# Designing a minibinder against the edge of a plant protein's sheet

An exposed beta strand offers a binder backbone hydrogen bonds, but almost any other strand could supply them. The chemical problem is to fit side chains to the surroundings, which at this site mixed greasy leucines and valines with charged lysines and glutamates. The target was the probable disease resistance RPP8-like protein 4, isoform X3, from Cornus florida, and the sequence used may be a single domain of it.

Target sequence: MEYDFKLEEELIVLVKCRHLNTLRLKGVVGGGKLPAVHHFSPSLTTLSLSNSKLKEDPMLTLGKLPNLTHLSLSLDAFEGVEMVCSEEGFPQLKFLLLFRLYNLEEWRVDEGAMPNLFKLEINACRRLKMVPDGLKFISTLQELNIKSMPHKFVRRLGGVDGEGEDQYKIQHVPNIQYKFIE

The starting binder, 63 residues long: MKDGRKLTPYITKDEDGIEYLIILEEQSPTVATLYHFPLADLGNIEGITEEELEALIKYADEQ

Computed backbone of the complex, before any changes:
């Protein structure tokens, strides 16, 4: 199959480093789609995707990684408008960074997703309309950083007026920090 | 010094004939970074010096 050529090149890296704990992918992932989860090292704890230009939502695949504790999606790692974290996804995830996902408009988090999430940063995702309703179910969340987000987004959370229609989603989070664009 | 890190380059083509430089950077047996950029558009790559980049391209071309 002619189309499998790019997937095979990425597989060479994954196979070579089968006991990998940390993987950073900088640049385009061929085919606009992640390889299936079994191509990743099961021992992987830290994954960073930067400038990957994925067309398909990566979260279903990445959410199956059994030991992943740190995930960063940066600089149009995903180019789509919607991401979904499904029930039972990301069982060990502690830290999530969403940085400069310029086309992301909606992010949904189902109840039971990310059950151990400790810290979430949403930074410069300028088209994201609101935080996912499912954050209200993540009782482990201790730190929420909202940086360089639109004024409307922050106002909905209560970060401008102390009150907002989305504040109920994060009222359980003890440490919330806002940093505005100057 | 390459600080004990290993850089392994590959030049590949996609189905459209676009050539890419892939660099596998291994900082340790368990920590890696994969760089994947079009060969025609290699500007500055954070983490790879210009001298390293030139040497990697030359090595990959000779394979």
């Amino acid at each position: 199959m002619e189309y499998d050529f790019k997937l095979e090149e990425e597989l060479i890296v994954l196979v070579k480093c089968r006991h990998l704990n940390t993987l950073r992918l900088k640049g385009v992932v061929g085919g606009g789609k992640l390889p299936a989860v079994h191509h990743f090292s099961p021992s992987l704890t830290t994954l960073s995707l930067s400038n990957s230009k994925l067309k398909e939502d990566p979260m279903l695949t990445l959410g199956k990684l059994p030991n992943l504790t740190h995930l960063s999606l940066s600089l149009d790692a995903f180019e789509g408008v919607e991401m979904v974290c499904s029930e039972e996804g990301f069982p060990q995830l502690k830290f999530l960074l969403l940085f400069r996902l310029y086309n992301l408009e909606e992010w949904r988090v189902d109840e039971g997703a990310m059950p151990n999430l400790f810290k979430l940063e949403i930074n410069a995702c300028r088209r994201l309309k609101m935080v996912p309703d499912g954050l209200k179910f993540i009782s482990t969340l201790q730190e929420l950083n909202i940086k360089s987000m639109p004024h409307k987004f922050v106002r909905r959370l209560g970060g401008v007026d102390g009150e907002g229609e989305d504040q109920y989603k994060i009222q359980h989070v003890p440490n919330i920090q806002y940093k505005f664009i100057e | 010094m390459k600080d004990g890190r290993k850089l392994t380059p590959y030049i590949t083509k996609d189905e459209d004939g676009i050539e890419y430089l892939i660099i596998l950077e291994e900082q340790s047996p368990t920590v890696a970074t994969l760089y994947h950029f079009p060969l025609a558009d290699l500007g500055n790559i954070e983490g790879i010096t210009e001298e390293e980049l030139e040497a990697l391209i030359k090595y990959a071309d000779e394979q």

All structures here were computed, and the effect of each mutation was inferred from how a model rated the predicted interface, with nothing measured.

In the starting model, the binder's third strand ran alongside the target's edge, with binder A32, L34 and H36 making backbone hydrogen bonds along the stretch from target T22 to V28. The binder's first two strands reached toward the target's N-terminal loop and a short helix. A script chose the mutations, applying each trial to the running best.

## Trial 1: I45V

Binder I45 sat in a loop, with no lasting contact with the target. Shortening it to valine was predicted to make the binder bind worse, and the mutation was dropped. Valine made no steady contact either, so the interface offered no explanation.

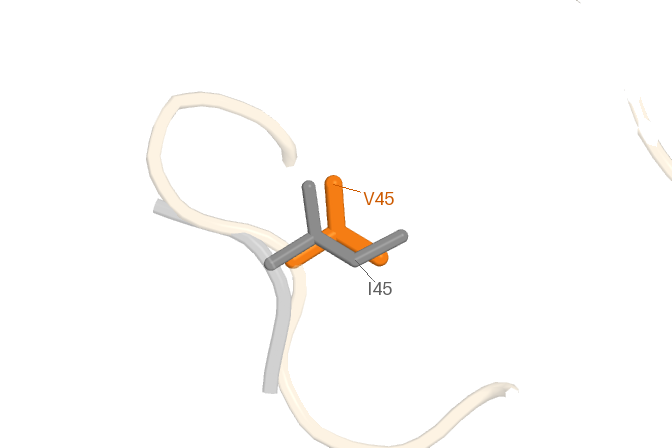
Binder I45V, with the old side chain in gray and the new one in orange; target residues, blue in these close-ups, are too distant to appear here. In every panel, a dashed line is a polar contact in that particular model; a bond that most other predictions lack is treated as absent in the text.

## Trial 2: T12V

Binder T12, on the first strand, rested against target E9. The T12V variant showed a loss in predicted affinity and was set aside. Valine still touched E9, and binder L24 picked up target V13. Valine has nearly the shape of threonine but lacks its hydroxyl, so a wholly greasy group may have been a poorer neighbor for the glutamate.

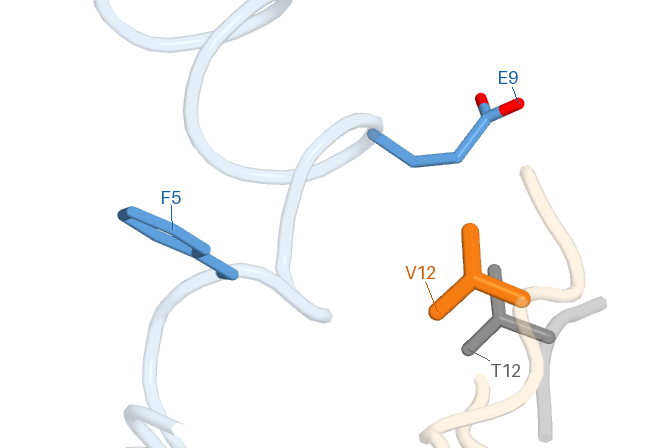
Binder T12V beside target F5 and E9.

## Trial 3: I22Q

Binder I22, on the second strand, had no consistent partner on the target. With glutamine there, predicted binding was on par with the running best, which stayed unchanged.

Q22 hydrogen-bonded to the backbone of target E10 and I12 and lay against I12. Binder Y10 also reached I12, while binder L24 met target V13 and C17. An amide gives up bonds to water when it enters an interface, which may be why the added contacts brought no net benefit.

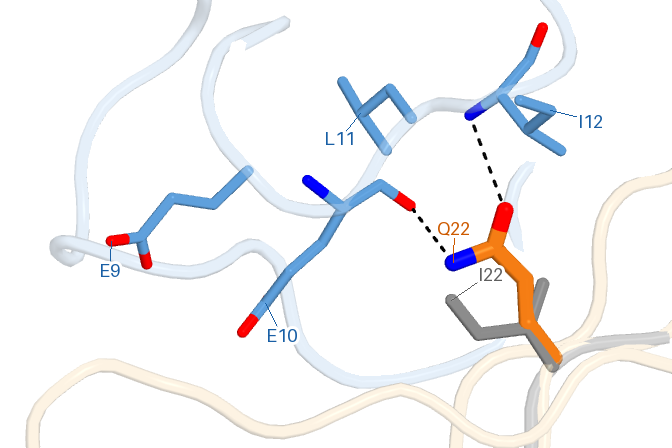
Binder I22Q with target E9, E10, L11 and I12.

## Trial 4: E26A

Binder E26, on the second strand, only grazed target K16. Cutting it back to alanine weakened predicted binding, so the glutamate stayed. The binder shifted on the target, leaving A26 brushing target R18 and binder H36 against target L7. With a lysine and an arginine nearby, the negative charge may have been useful even without close contact.

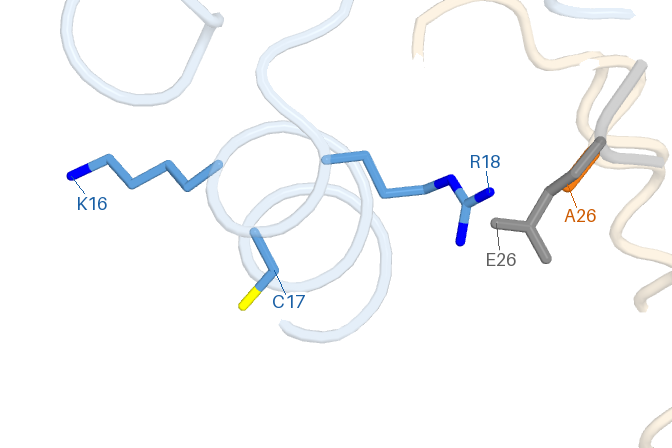
Binder E26A near target K16, C17 and R18.

## Trial 5: Y20L and L34M

Binder Y20, on the second strand, had no steady hold on the target. Binder L34 nestled against target V13 and L25, and its backbone paired with R24 and K26. Together, Y20L and L34M gave a predicted affinity loss, and neither was kept.

L20 touched target K6, and M34 preserved the leucine's contacts. Binder H36 gained target G27, while binder F37 lost K26 and G27. Flexible methionine may have filled the hydrophobic patch less snugly, but either mutation could have been responsible.

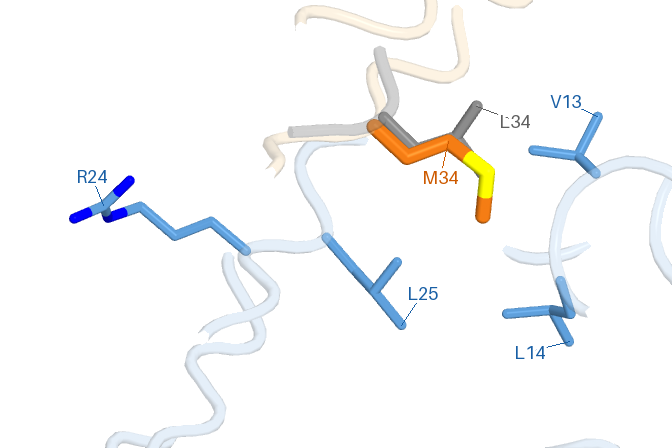
Binder L34M among target V13, L14, R24 and L25.

## Trial 6: Y20F

This mutation removed only the hydroxyl of binder Y20, a residue still without a regular target contact. The variant's computed binding matched that of the running best, and tyrosine was retained. Phenylalanine did not engage the target either, suggesting that the hydroxyl contributed little in this pose.

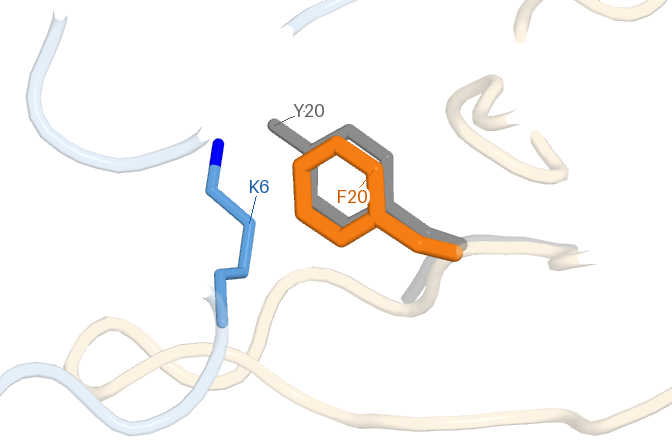
Binder Y20F with target K6.

## Trial 7: A32S

Binder A32, on the third strand, set its methyl group against target L20 and made backbone hydrogen bonds with T22 and R24. Serine was predicted to make the binder bind worse and was not adopted. The same contacts survived, so the likely cost was chemical: a hydroxyl pressed against leucine loses water and finds no hydrogen-bonding partner in that side chain.

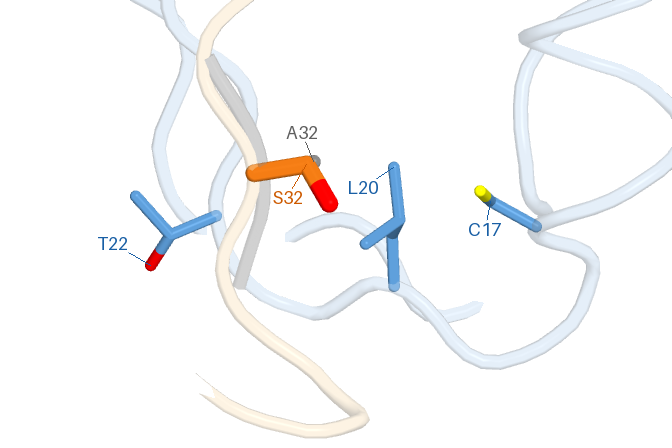
Binder A32S with target C17, L20 and T22.

## Trial 8: H36I

Binder H36, toward the end of the third strand, paired backbone to backbone with target K26 and V28, and its side chain also hydrogen-bonded to the V28 backbone. The H36I variant brought a gain in predicted affinity and became the running best.

I36 kept the backbone pairing with K26 and traded the bonds to V28 for packing against G27 and V28. The pose moved as well. Binder Y10 met target E10 and L14, binder T12 met target L7, and binder F37 left K26 and G27. Isoleucine is hydrophobic and, being branched at its beta carbon, favors strands. Those properties plausibly outweighed the lost hydrogen bonds, though the repositioning may also have helped.

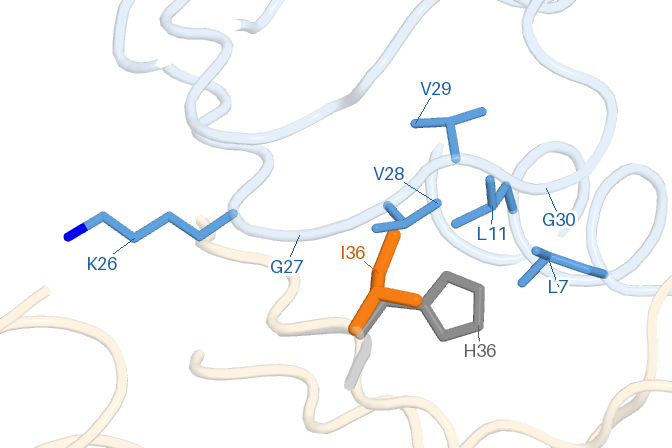
Binder H36I with target L7, L11 and the stretch from K26 to G30.

## Trial 9: E25A

Binder E25, on the second strand, made no sustained contact with the target. For E25A, modelled binding was level with the running best, and the mutation was not carried forward. Alanine also stayed clear of the target. Neighboring side chains on a strand point opposite ways, which may explain why E25 was dispensable when E26 was not.

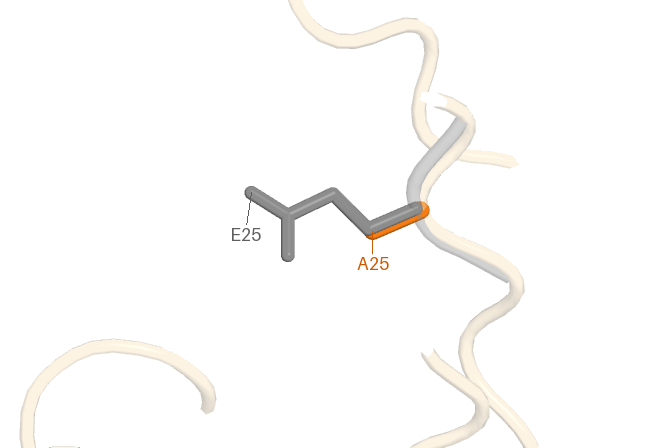
Binder E25A, with no target residue near enough to be drawn.

## Trial 10: E26D and I36M

In the running best, binder E26 formed a salt bridge with target R18, and binder I36 lay against target G27 and V28. Combining E26D with I36M made predicted binding far worse, and both were discarded.

D26 kept the salt bridge. M36 packed against target L25 and G27 and paired with the backbone of K26 and V28. Binder F37 returned to K26 and G27, and binder L34 exchanged target L23 for L11. Binder Y10 lost target E10, and binder D61 lost its salt bridge to target K26. The shorter acid may have tugged the binder out of place, or unbranched methionine may have braced the strand less well; the trial could not separate the two.

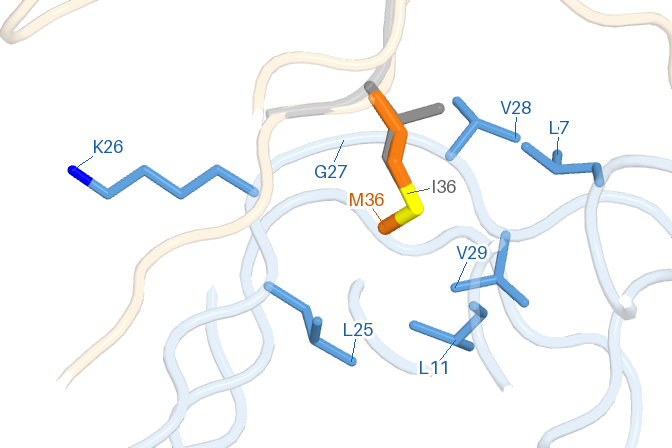
Binder I36M with target L7, L11 and the stretch from L25 to V29.

## Trial 11: I22Q and Y59K

By this point binder I22 leaned on target L7 and E10, while Y59, on the binder's helix, had no stable target contact. The variant carrying I22Q and Y59K gained predicted affinity and took over as the running best, with H36I still in place.

Q22 hydrogen-bonded to the backbone of target I12 and packed against that residue, while K59 found no steady partner. The binder settled into a new position: its Y10 moved from target E10 and L14 to I12 and K16, its Y20 reached target G30, and its T12 drew away from target L7. Glutamine's bond offers an appealing explanation, but I22Q alone had been neutral before H36I, and Y59K was never tested alone. The credit belonged to the pair.

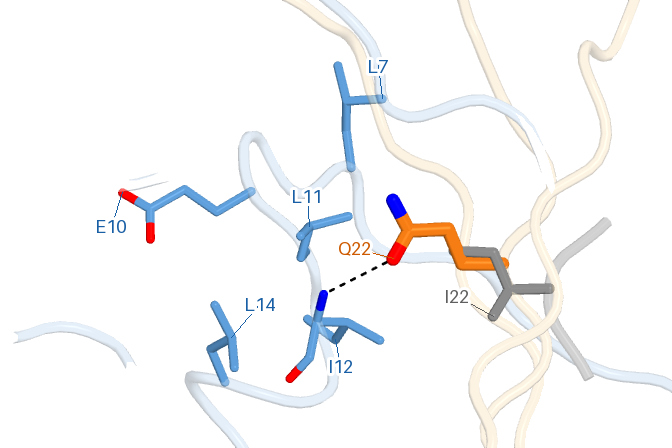
Binder I22Q with target L7, E10, L11, I12 and L14.

## Trial 12: T12S

Binder T12 now only skimmed target L7. With serine, predicted binding was comparable to the running best, so threonine remained. S12 skimmed L7 too, and binder Y20 added target V28. Serine keeps the hydroxyl that valine lacked, consistent with a preference for polarity here, although the two were tested in different poses.

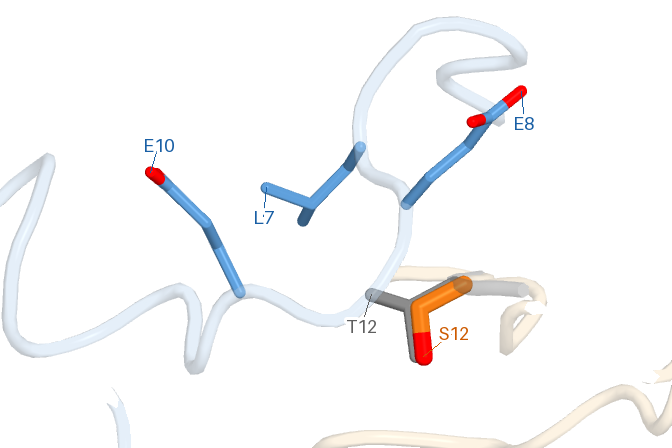
Binder T12S near target L7, E8 and E10.

## Trial 13: L34F and I48L

Binder L34 sat in a hydrophobic cluster of target L11, I12, V13 and L25, while binder I48, in a loop, lightly brushed target M1, E2 and Y3. L34F with I48L was predicted to weaken binding, and the pair was dropped.

F34 kept the backbone pairing and reached target C17 and L23, but no longer touched L11. L48 made a backbone hydrogen bond with target Y3 and packed against F5. Binder Y10 gained target E8 and binder E50 bonded to target M1, whereas binder L24 lost target V13 and binder E26 lost target C17. The larger ring may have crowded out those neighbors, though I48L could equally have carried the cost.

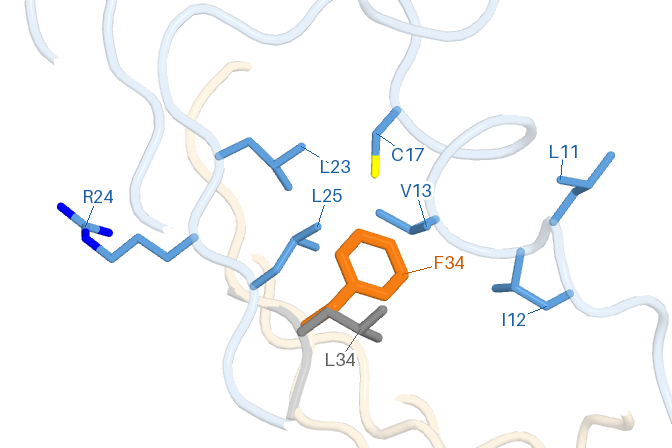
Binder L34F among target L11, I12, V13, C17, L23, R24 and L25.

## Trial 14: P9N and V31I

Binder P9, on the first strand, touched target Y3, and binder V31, on the third, touched target T22. The P9N and V31I variant showed no real change in predicted affinity and was not kept. N9 let go of Y3, I31 stayed on T22, and binder Y20 picked up target V28. Both positions may be tolerant, or opposing effects may have canceled.

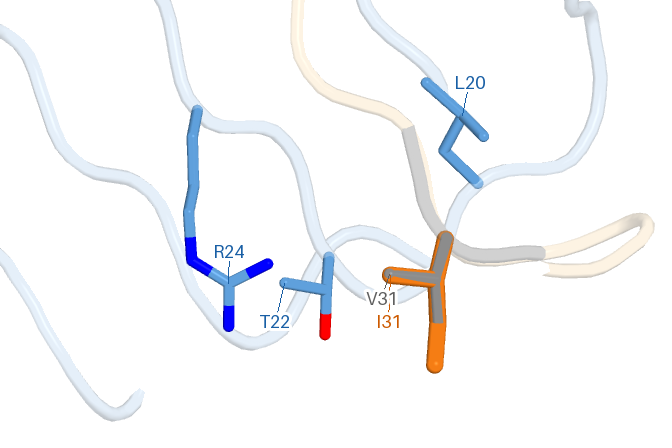
Binder V31I with target L20, T22 and R24.

## Trial 15: T8R and D14A

On the binder's first strand, T8 had no persistent target contact and D14 lay against target G30. With T8R and D14A, computed binding was about equal to the running best, which stood.

R8 just reached target K16, a like charge, and A14 remained on G30. Binder E15 formed a hydrogen bond involving backbone with target E10, and binder D16 bonded to and packed against target G31. These peripheral contacts were probably too exposed to water to add much.

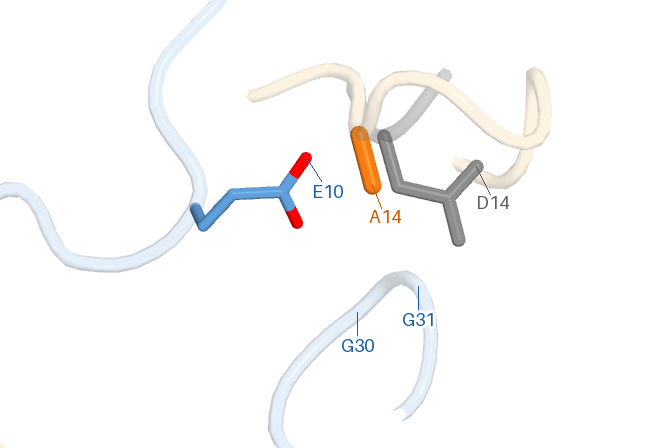
Binder D14A with target E10, G30 and G31.

## The final design

The best design overall came from trial 11 and carried I22Q, H36I and Y59K. Its predicted binding was far better than that of the starting binder, and its interface was modelled with confidence.

Final sequence: MKDGRKLTPYITKDEDGIEYLQILEEQSPTVATLYIFPLADLGNIEGITEEELEALIKKADEQ

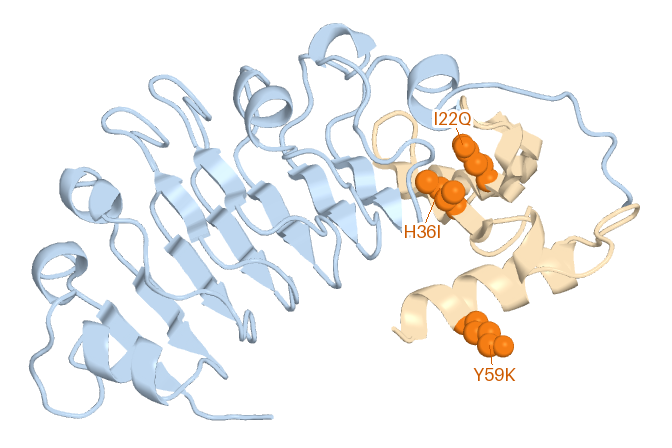
The whole final complex, with the target in pale blue, the binder in pale orange and the side chains that differ from the start as orange spheres.

## What this target wants from a binder

The predictions favor a binder strand paired with the target's edge, running from binder T30 to I36 along target N21 to K26, with well-fitted nonpolar side chains. That means alanine at binder position 32 against target L20, leucine at 34 in the cluster around target V13 and L25, and isoleucine at 36 against target G27 and V28. Of these, H36I was the one mutation shown to improve predicted binding by itself.

Around that core, binder Y10 and L24 covered the target's short helix, and binder D61 formed a salt bridge with target K26. The predictions also favor glutamate at binder position 26, near target K16 and R18, a small hydroxyl-bearing residue at 12, and Q22 together with K59.

They argue against serine at binder position 32, valine at 12 or 45, and alanine at 26. Methionine or phenylalanine at 34 and methionine at 36 are suspect, although each was tested only alongside another mutation. Extra contacts alone were a poor guide, since several variants gained them with no rise in predicted affinity.